# Mutating an antibody Fv against a DUF721 protein

The target was a DUF721 domain-containing protein from the Patescibacteria group.

Target sequence: MTFSKIDDLVKNRMRERGYSRQIDAITVIKTTEVFFKSKFPSFYHKINPISFKNGVLRIASLSAPIASELKLHEKEIIKCINIKLEKEVIQKLNFIL

Starting Fv, numbered sequentially along each chain: VH: QVHLQQSGAELLRPGTSVKMSCKASGYTFTGYAIGWTKQRPGHGLEWIGDINAKTGKTNYNEKFKGKATLTADKSSSTAYMQFSSLTSEDSAIYYCARLIIYGGKSYVTFYWGQGTSVTVSS VL: DIILTQDELSNPVTSGESVSISCRSSKSFVSGNIANEINWFLQRPGQSPQLLIYLANLRHSGVSDRFSGSGSGTDFTLEISRVKAEDVGVYYCQQSLQQPFTFGGGTKLEIK

Predicted structure:
Amino acid sequence: MTFSKIDDLVKNRMRERGYSRQIDAITVIKTTEVFFKSKFPSFYHKINPISFKNGVLRIASLSAPIASELKLHEKEIIKCINIKLEKEVIQKLNFIL
Amino acid sequence: QVHLQQSGAELLRPGTSVKMSCKASGYTFTGYAIGWTKQRPGHGLEWIGDINAKTGKTNYNEKFKGKATLTADKSSSTAYMQFSSLTSEDSAIYYCARLIIYGGKSYVTFYWGQGTSVTVSS
Amino acid sequence: DIILTQDELSNPVTSGESVSISCRSSKSFVSGNIANEINWFLQRPGQSPQLLIYLANLRHSGVSDRFSGSGSGTDFTLEISRVKAEDVGVYYCQQSLQQPFTFGGGTKLEIK
């Protein structure tokens, strides 16, 4: 099953249950994982979104230099993921380790 | 599913005006913007402007300021574009599209209406 | 205004082949710009445009993985692998970096 098929299934389930007004943490995490793989293919496995709460996406990093570099581009990364989510959901990134 | 249904074809005389509609369904209308794009036969695509469906705030391509007027009606989930003082250069297909609102700005057109054909003839 | 230039394909494409479509920007998308705000649309004959790729390399929901986007700076590319009859139409790139948002002139894909 392709990513686009999985995304469609998630949207259909949310619509069926009236969840279309709200995007849950699992969807944010999975969308972020796909975004990282697409934009950062050489190091995406070193950065793992682990939780989303109150507009804050927490990301575990195996590399301090990578986390520092990504933090410099925080606004742009948030914009890209929110566009992919088709809704302004993420407000801040918090890199851990 | 996100759907944008546009009003039917228009045949108009020069110097008149036209108002076309774009009815949205399958999503929360006030959560997004509606953008408008012109396509003349055999020509490329030209962005006209957009309107925030919640606030009514508009952005216009300078080329279309004074020519195009964008409005939105929250109660009917419908966006409108009015063109004034029509000329033969206004003969085109006009598309509406849903735009993502981010930080109060619009960026990407994910979904397009089917287009409204406007023909201006003497 | 940002001008986007698309080249014509020199020959009709054989079904099953791969094709690359280029888009060159008059303004550089800054080095390190993650968004690379170039979007790709397909307009099939008689239809409205449909989004294929956004932000240079992200596929829209439902778009086949035969389509991929790449590029940075001023040069962007849409790749179509295993071209099918349903891929016939005009491909447009669009920049959404700054207003007015502008489109390339389009690249027509034909199959022989």

Every structure here was predicted, and every binding outcome was inferred from those predictions rather than measured.

## Heavy Ile100His and light Ile34Lys

Heavy Ile100, in CDR-H3, rested against target Ile83 and Glu86. Light Ile34, in CDR-L1, nestled among target Lys39, Phe40, His73, Glu76 and Ile77. With histidine and lysine in their places, the modelled interaction got far weaker, so the starting design remained the template. No reliable pose emerged. Burying a charge near Phe40 and Ile77 may have been costly, but either mutation could have been responsible.

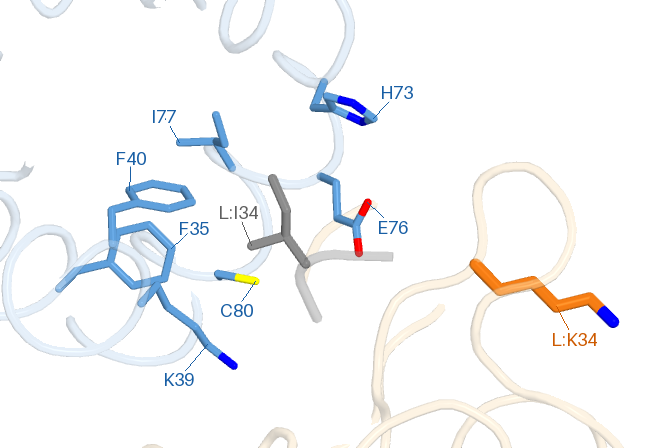
Light Ile34Lys overlaid on the earlier pose, with the old side chain gray, the new one orange, and target residues including Phe40 and Ile77 blue. Each close-up shows one of several predicted models, with close polar atoms joined by dashes; the discussion ignores those that don't recur across predictions.

## Light Asn33Ser and Gln98Glu

Light Asn33 (CDR-L1) only grazed target Glu76, and light Gln98 (CDR-L3) had no lasting target contact. Carrying serine and glutamate there, the mutant was expected to be a stronger binder and became the template. Ser33 hydrogen-bonded to Glu76, although light Ala35 and Leu55 lost backbone hydrogen bonds to the target. The new bond may have helped, but neither mutation was tested alone.

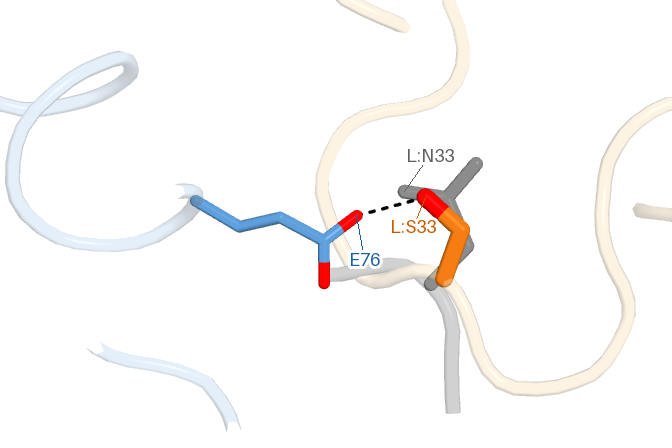
Light Asn33Ser beside target Glu76.

## Light Glu37Tyr

Tyrosine replaced light Glu37, which had formed a salt bridge from CDR-L1 to target Lys79. The modelled interaction weakened, and glutamate stayed. Tyr37 lay against Lys79 and hydrogen-bonded to target Glu76, but a neutral ring apparently could not make up for the lost charge pair.

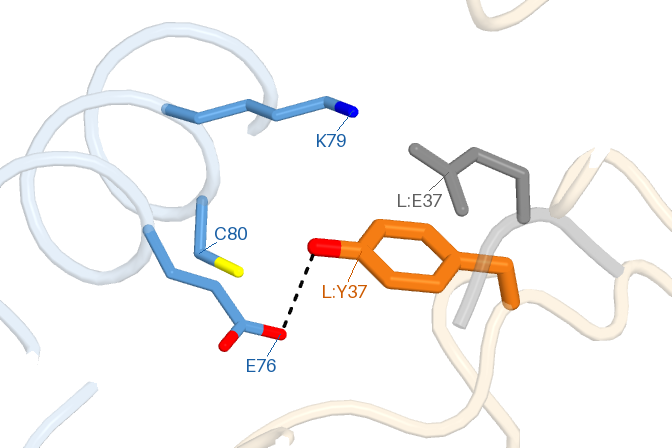
Light Glu37Tyr with target Glu76, Lys79 and Cys80.

## Heavy Tyr107Gln and Phe110Tyr

In CDR-H3, heavy Tyr107 touched target Lys79 and Ile83, while heavy Phe110 touched target Ile83 and Glu86. Changing them to glutamine and tyrosine was expected to give a weaker binder, and neither mutation was kept. Gln107 made no persistent contact, whereas Tyr110 retained its packing and added a hydrogen bond to the Ile83 backbone. These contacts did not reveal which mutation hurt.

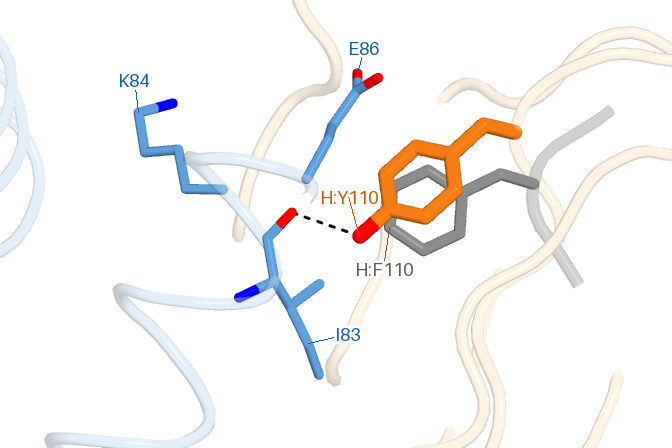
Heavy Phe110Tyr with target Ile83, Lys84 and Glu86.

## Heavy Gly103Asn and light Tyr54Arg

The backbone of heavy Gly103 (CDR-H3) hydrogen-bonded to target Glu88, and light framework residue Tyr54 leaned on target Ile83 and Lys84. Asparagine and arginine together made the modelled interaction much weaker and were discarded. Asn103 preserved the backbone bond. Arg54 touched Ile83 and bonded to its backbone but left Lys84, while heavy Val108 lost contact with Ile83. Positive charge near Lys84 was one possible cause.

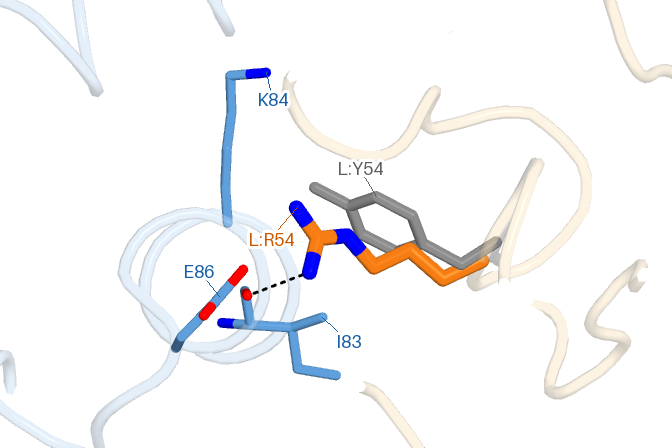
Light Tyr54Arg with target Ile83, Lys84 and Glu86.

## Heavy Tyr107Thr

Threonine replaced the heavy Tyr107 ring that lay against target Lys79 and Ile83. The modelled interaction got stronger, and the mutation joined the template. Thr107 hardly reached Ile83, but heavy Tyr102 now packed against that residue, and light Leu55 regained its backbone bond to target Lys39. A compact side chain may have let the surrounding loops settle better.

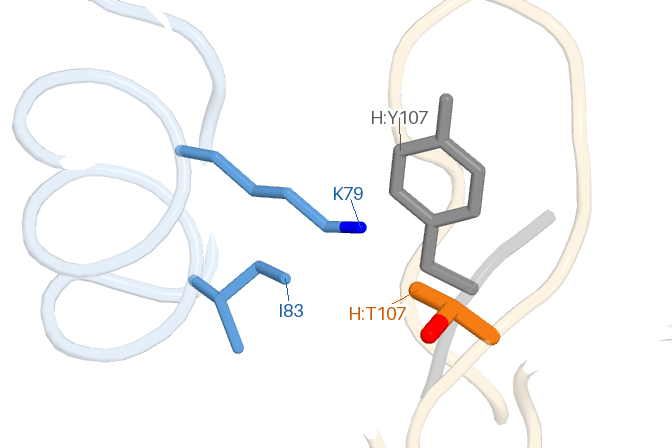
Heavy Tyr107Thr with target Lys79 and Ile83.

## Light Ile34Val

Light Ile34 contacted target Glu76 and Ile77, and its backbone bonded to target Lys39 and Glu76. With valine, just one carbon smaller, the mutant was expected to be a far weaker binder and was dropped. Val34 retained the packing and also touched target Phe35 and Phe40, but lost the bond to Glu76. Exact fit seemed to matter more than touching additional residues.

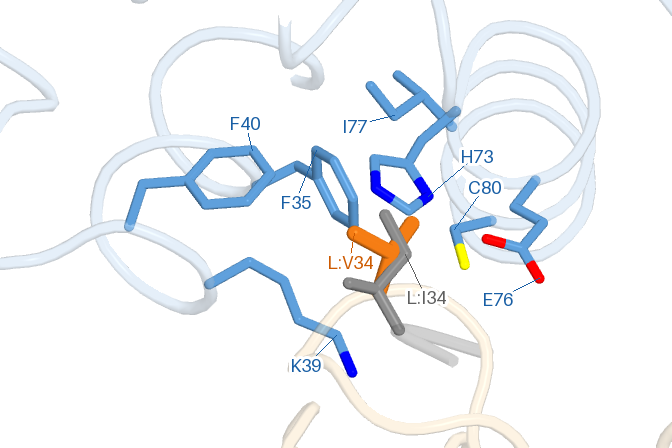
Light Ile34Val among target Phe35, Lys39, Phe40, Glu76 and Ile77.

## Heavy Tyr102Leu and Thr107Tyr

Heavy Tyr102, in CDR-H3, spanned target Lys79, Asn82, Ile83 and Glu88 and hydrogen-bonded to the Lys79 backbone, while heavy Thr107 skimmed Ile83. With leucine at 102 and tyrosine restored at 107, the modelled interaction became far weaker, leaving the template unchanged. Leu102 kept the neighbours but not the bond, Tyr107 found no stable partner, and light Leu55 lost its backbone bond again. Undoing a helpful mutation and removing the ring at 102 may both have contributed.

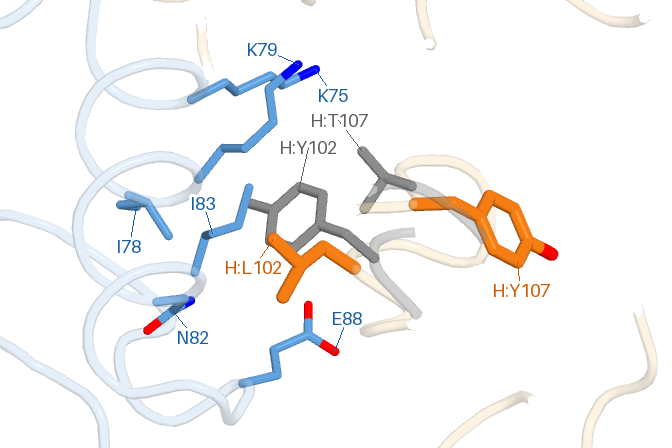
Heavy Tyr102Leu and Thr107Tyr near target Lys79, Asn82, Ile83 and Glu88.

## Light Ser33Thr

Light Ser33, hydrogen-bonded to target Glu76, became threonine. The expected result was a weaker binder, so serine remained. Thr33 did not hold on to the target, and heavy Tyr102 slipped off target Ile83. Threonine also has a hydroxyl, so its branching close to the backbone may have been the problem.

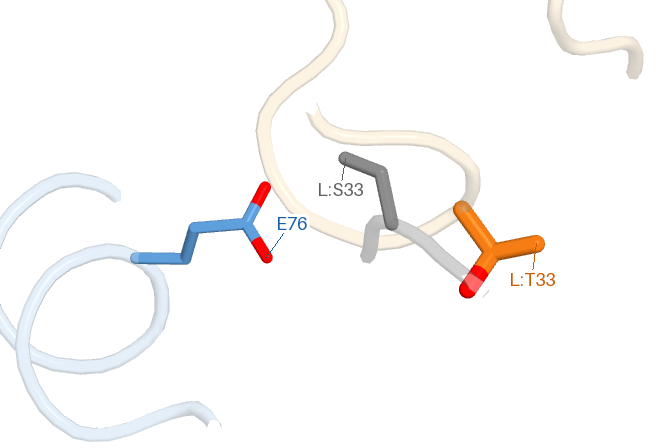
Light Ser33Thr beside target Glu76.

## Heavy Phe110Asn

Asparagine took the place of heavy Phe110, whose ring met target Ile83 and Glu86. This strengthened the modelled interaction and was carried forward. Asn110 hydrogen-bonded to Glu86, and heavy Ile100 gained contact with Ile83. Heavy Tyr32 switched its hydrogen bond from the backbone of Glu86 to the side chain, while heavy Tyr111 lost its bond to that residue. A small amide donor probably suited the carboxylate better than a bulky ring did.

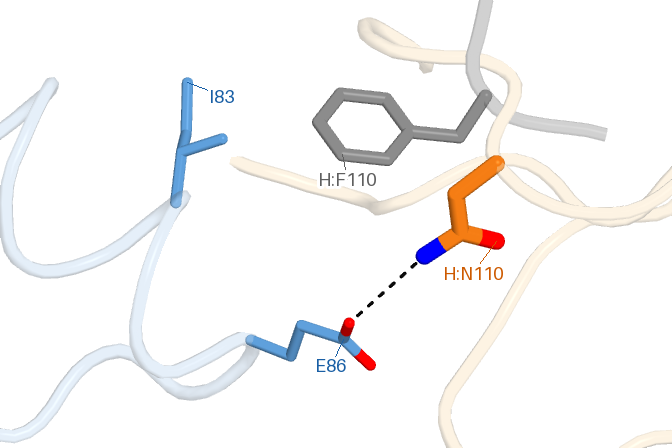
Heavy Phe110Asn with target Ile83 and Glu86.

## Heavy Tyr32Phe

Heavy Tyr32, in CDR-H1, both touched and hydrogen-bonded to target Glu86. Removing its hydroxyl left the modelled interaction about the same, and the template kept tyrosine. Phe32 still packed against Glu86. The bond appeared dispensable, perhaps because heavy Arg98 and Asn110 already supplied polar partners.

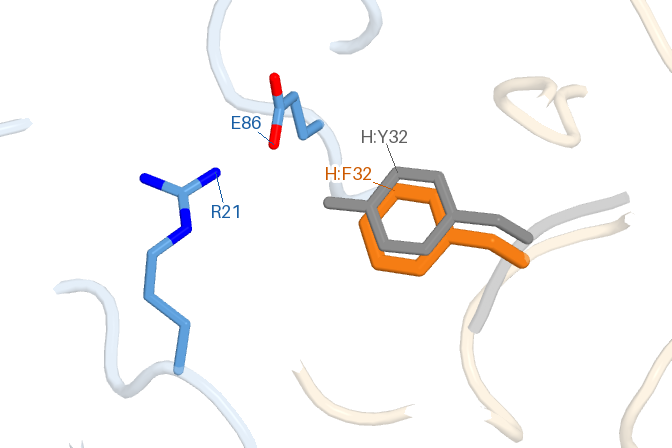
Heavy Tyr32Phe with target Arg21 and Glu86.

## Heavy Tyr102Pro and light Gly32Lys

Proline replaced heavy Tyr102, which covered target Lys79, Asn82, Ile83 and Glu88, and lysine replaced light Gly32 (CDR-L1), which brushed target Glu76. This mutant was expected to be a much weaker binder and was set aside. The pose shifted: Pro102 reached only Glu88, Lys32 grazed target His73, and heavy Tyr32 and Gly103 lost their hydrogen bonds to the target. Proline may have distorted CDR-H3, though the lysine's share was unknown.

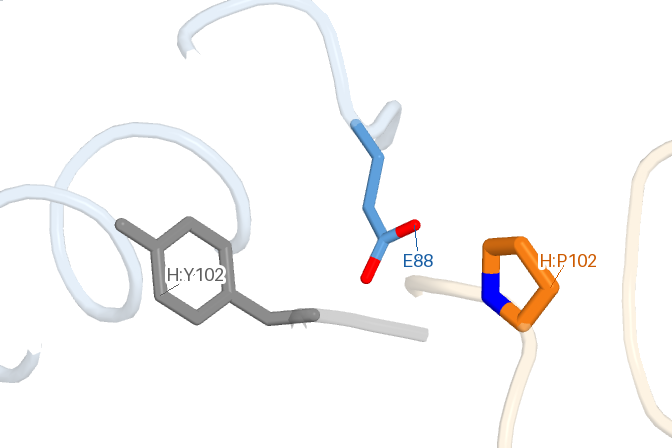
Heavy Tyr102Pro near target Glu88, with the old binder overlaid on the new pose.

## Heavy Tyr102Phe

Here heavy Tyr102, lying across target Lys79, Asn82, Ile83 and Glu88, became phenylalanine. The modelled interaction got weaker, so tyrosine was retained. Phe102 touched the same residues, and heavy Thr28 picked up target Tyr19. The hydroxyl seemed useful, but it formed no hydrogen bond to the target in this template, so the contacts left the loss unexplained.

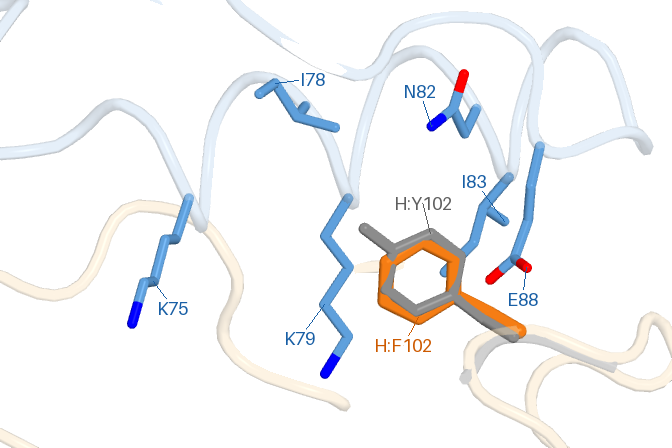
Heavy Tyr102Phe near target Lys79, Asn82, Ile83 and Glu88.

## Light Gly32Asn

Light Gly32, in marginal contact with target Glu76, became asparagine. The mutant was expected to bind about as well as the template and was not adopted. Asn32 only skimmed target His73 and Glu76, suggesting room for a side chain but little to gain.

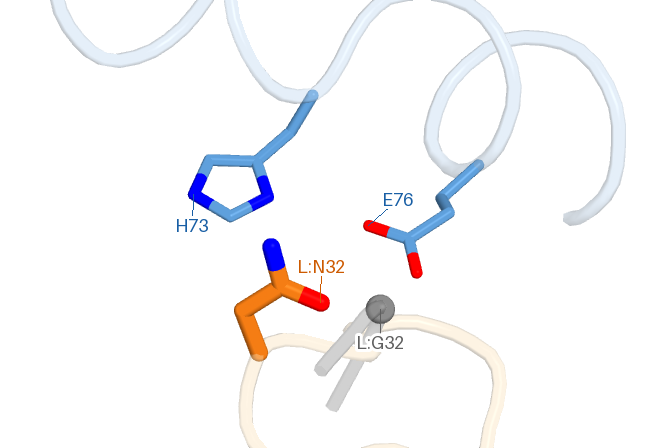
Light Gly32Asn with target His73 and Glu76.

## Light Ser31Lys

Lysine replaced light Ser31, a CDR-L1 residue without a consistent target partner. Little changed in the modelled interaction, and serine stayed. Lys31 found no partner either, so its charge probably sat too far away to matter.

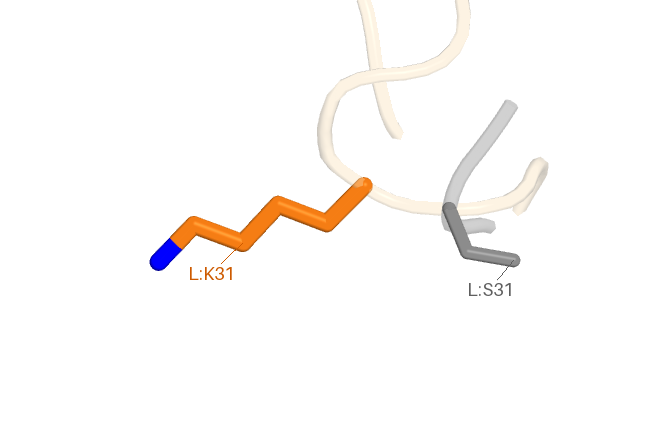
Light Ser31Lys, with the old binder overlaid on the new pose and no target residue close enough to draw.

## Light Tyr54Gly

Light Tyr54 rested on target Ile83. With glycine there, the design was expected to be a weaker binder, and the mutation was rejected. Gly54 made no lasting contact. Heavy Val108 now touched Ile83, but apparently could not replace the cover given by the ring.

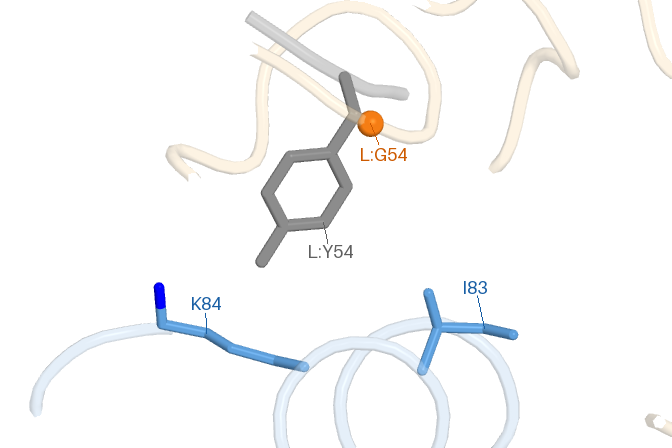
Light Tyr54Gly with target Ile83 and Lys84.

## Light Ser33Asp

In this template, light Ser33 only brushed target Glu76. Aspartate left the modelled interaction essentially unchanged and was not kept. Asp33 was similarly peripheral, which may explain why its negative charge was tolerated near a glutamate.

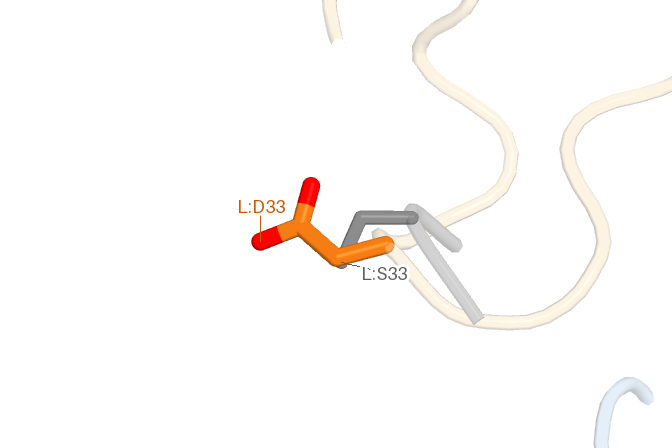
Light Ser33Asp, with no target residue close enough to draw.

## The final design

The best design combined heavy Tyr107Thr and Phe110Asn with light Asn33Ser and Gln98Glu. It was expected to be a far stronger binder than the starting Fv.

Final sequence: VH: QVHLQQSGAELLRPGTSVKMSCKASGYTFTGYAIGWTKQRPGHGLEWIGDINAKTGKTNYNEKFKGKATLTADKSSSTAYMQFSSLTSEDSAIYYCARLIIYGGKSTVTNYWGQGTSVTVSS VL: DIILTQDELSNPVTSGESVSISCRSSKSFVSGSIANEINWFLQRPGQSPQLLIYLANLRHSGVSDRFSGSGSGTDFTLEISRVKAEDVGVYYCQQSLEQPFTFGGGTKLEIK

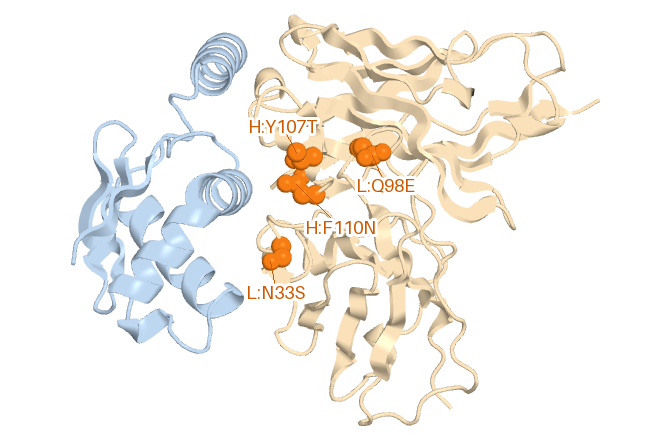
The final complex, with the target pale blue, the binder pale orange and the mutated side chains as orange spheres.

## What this target wants from a binder

Around target Ile83 and Glu86, the predictions favored nonpolar cover for the isoleucine and polar partners for the glutamate. Heavy Ile100, heavy Tyr102 and light Tyr54 supplied the cover, while heavy Arg98 formed a salt bridge and heavy Asn110 a hydrogen bond. Smaller polar residues outperformed rings at heavy 107 and 110, and either tyrosine or phenylalanine served at heavy 32.

In CDR-L1, they favored isoleucine at light 34, against target Phe40 and Ile77, and glutamate at light 37, opposite target Lys79. Light 33 accepted serine or aspartate better than threonine.

The predictions argued against trimming light Ile34, breaking the Lys79 salt bridge, or replacing heavy Tyr102 or light Tyr54. At light 34 and heavy 102, even conservative mutations weakened the modelled interaction.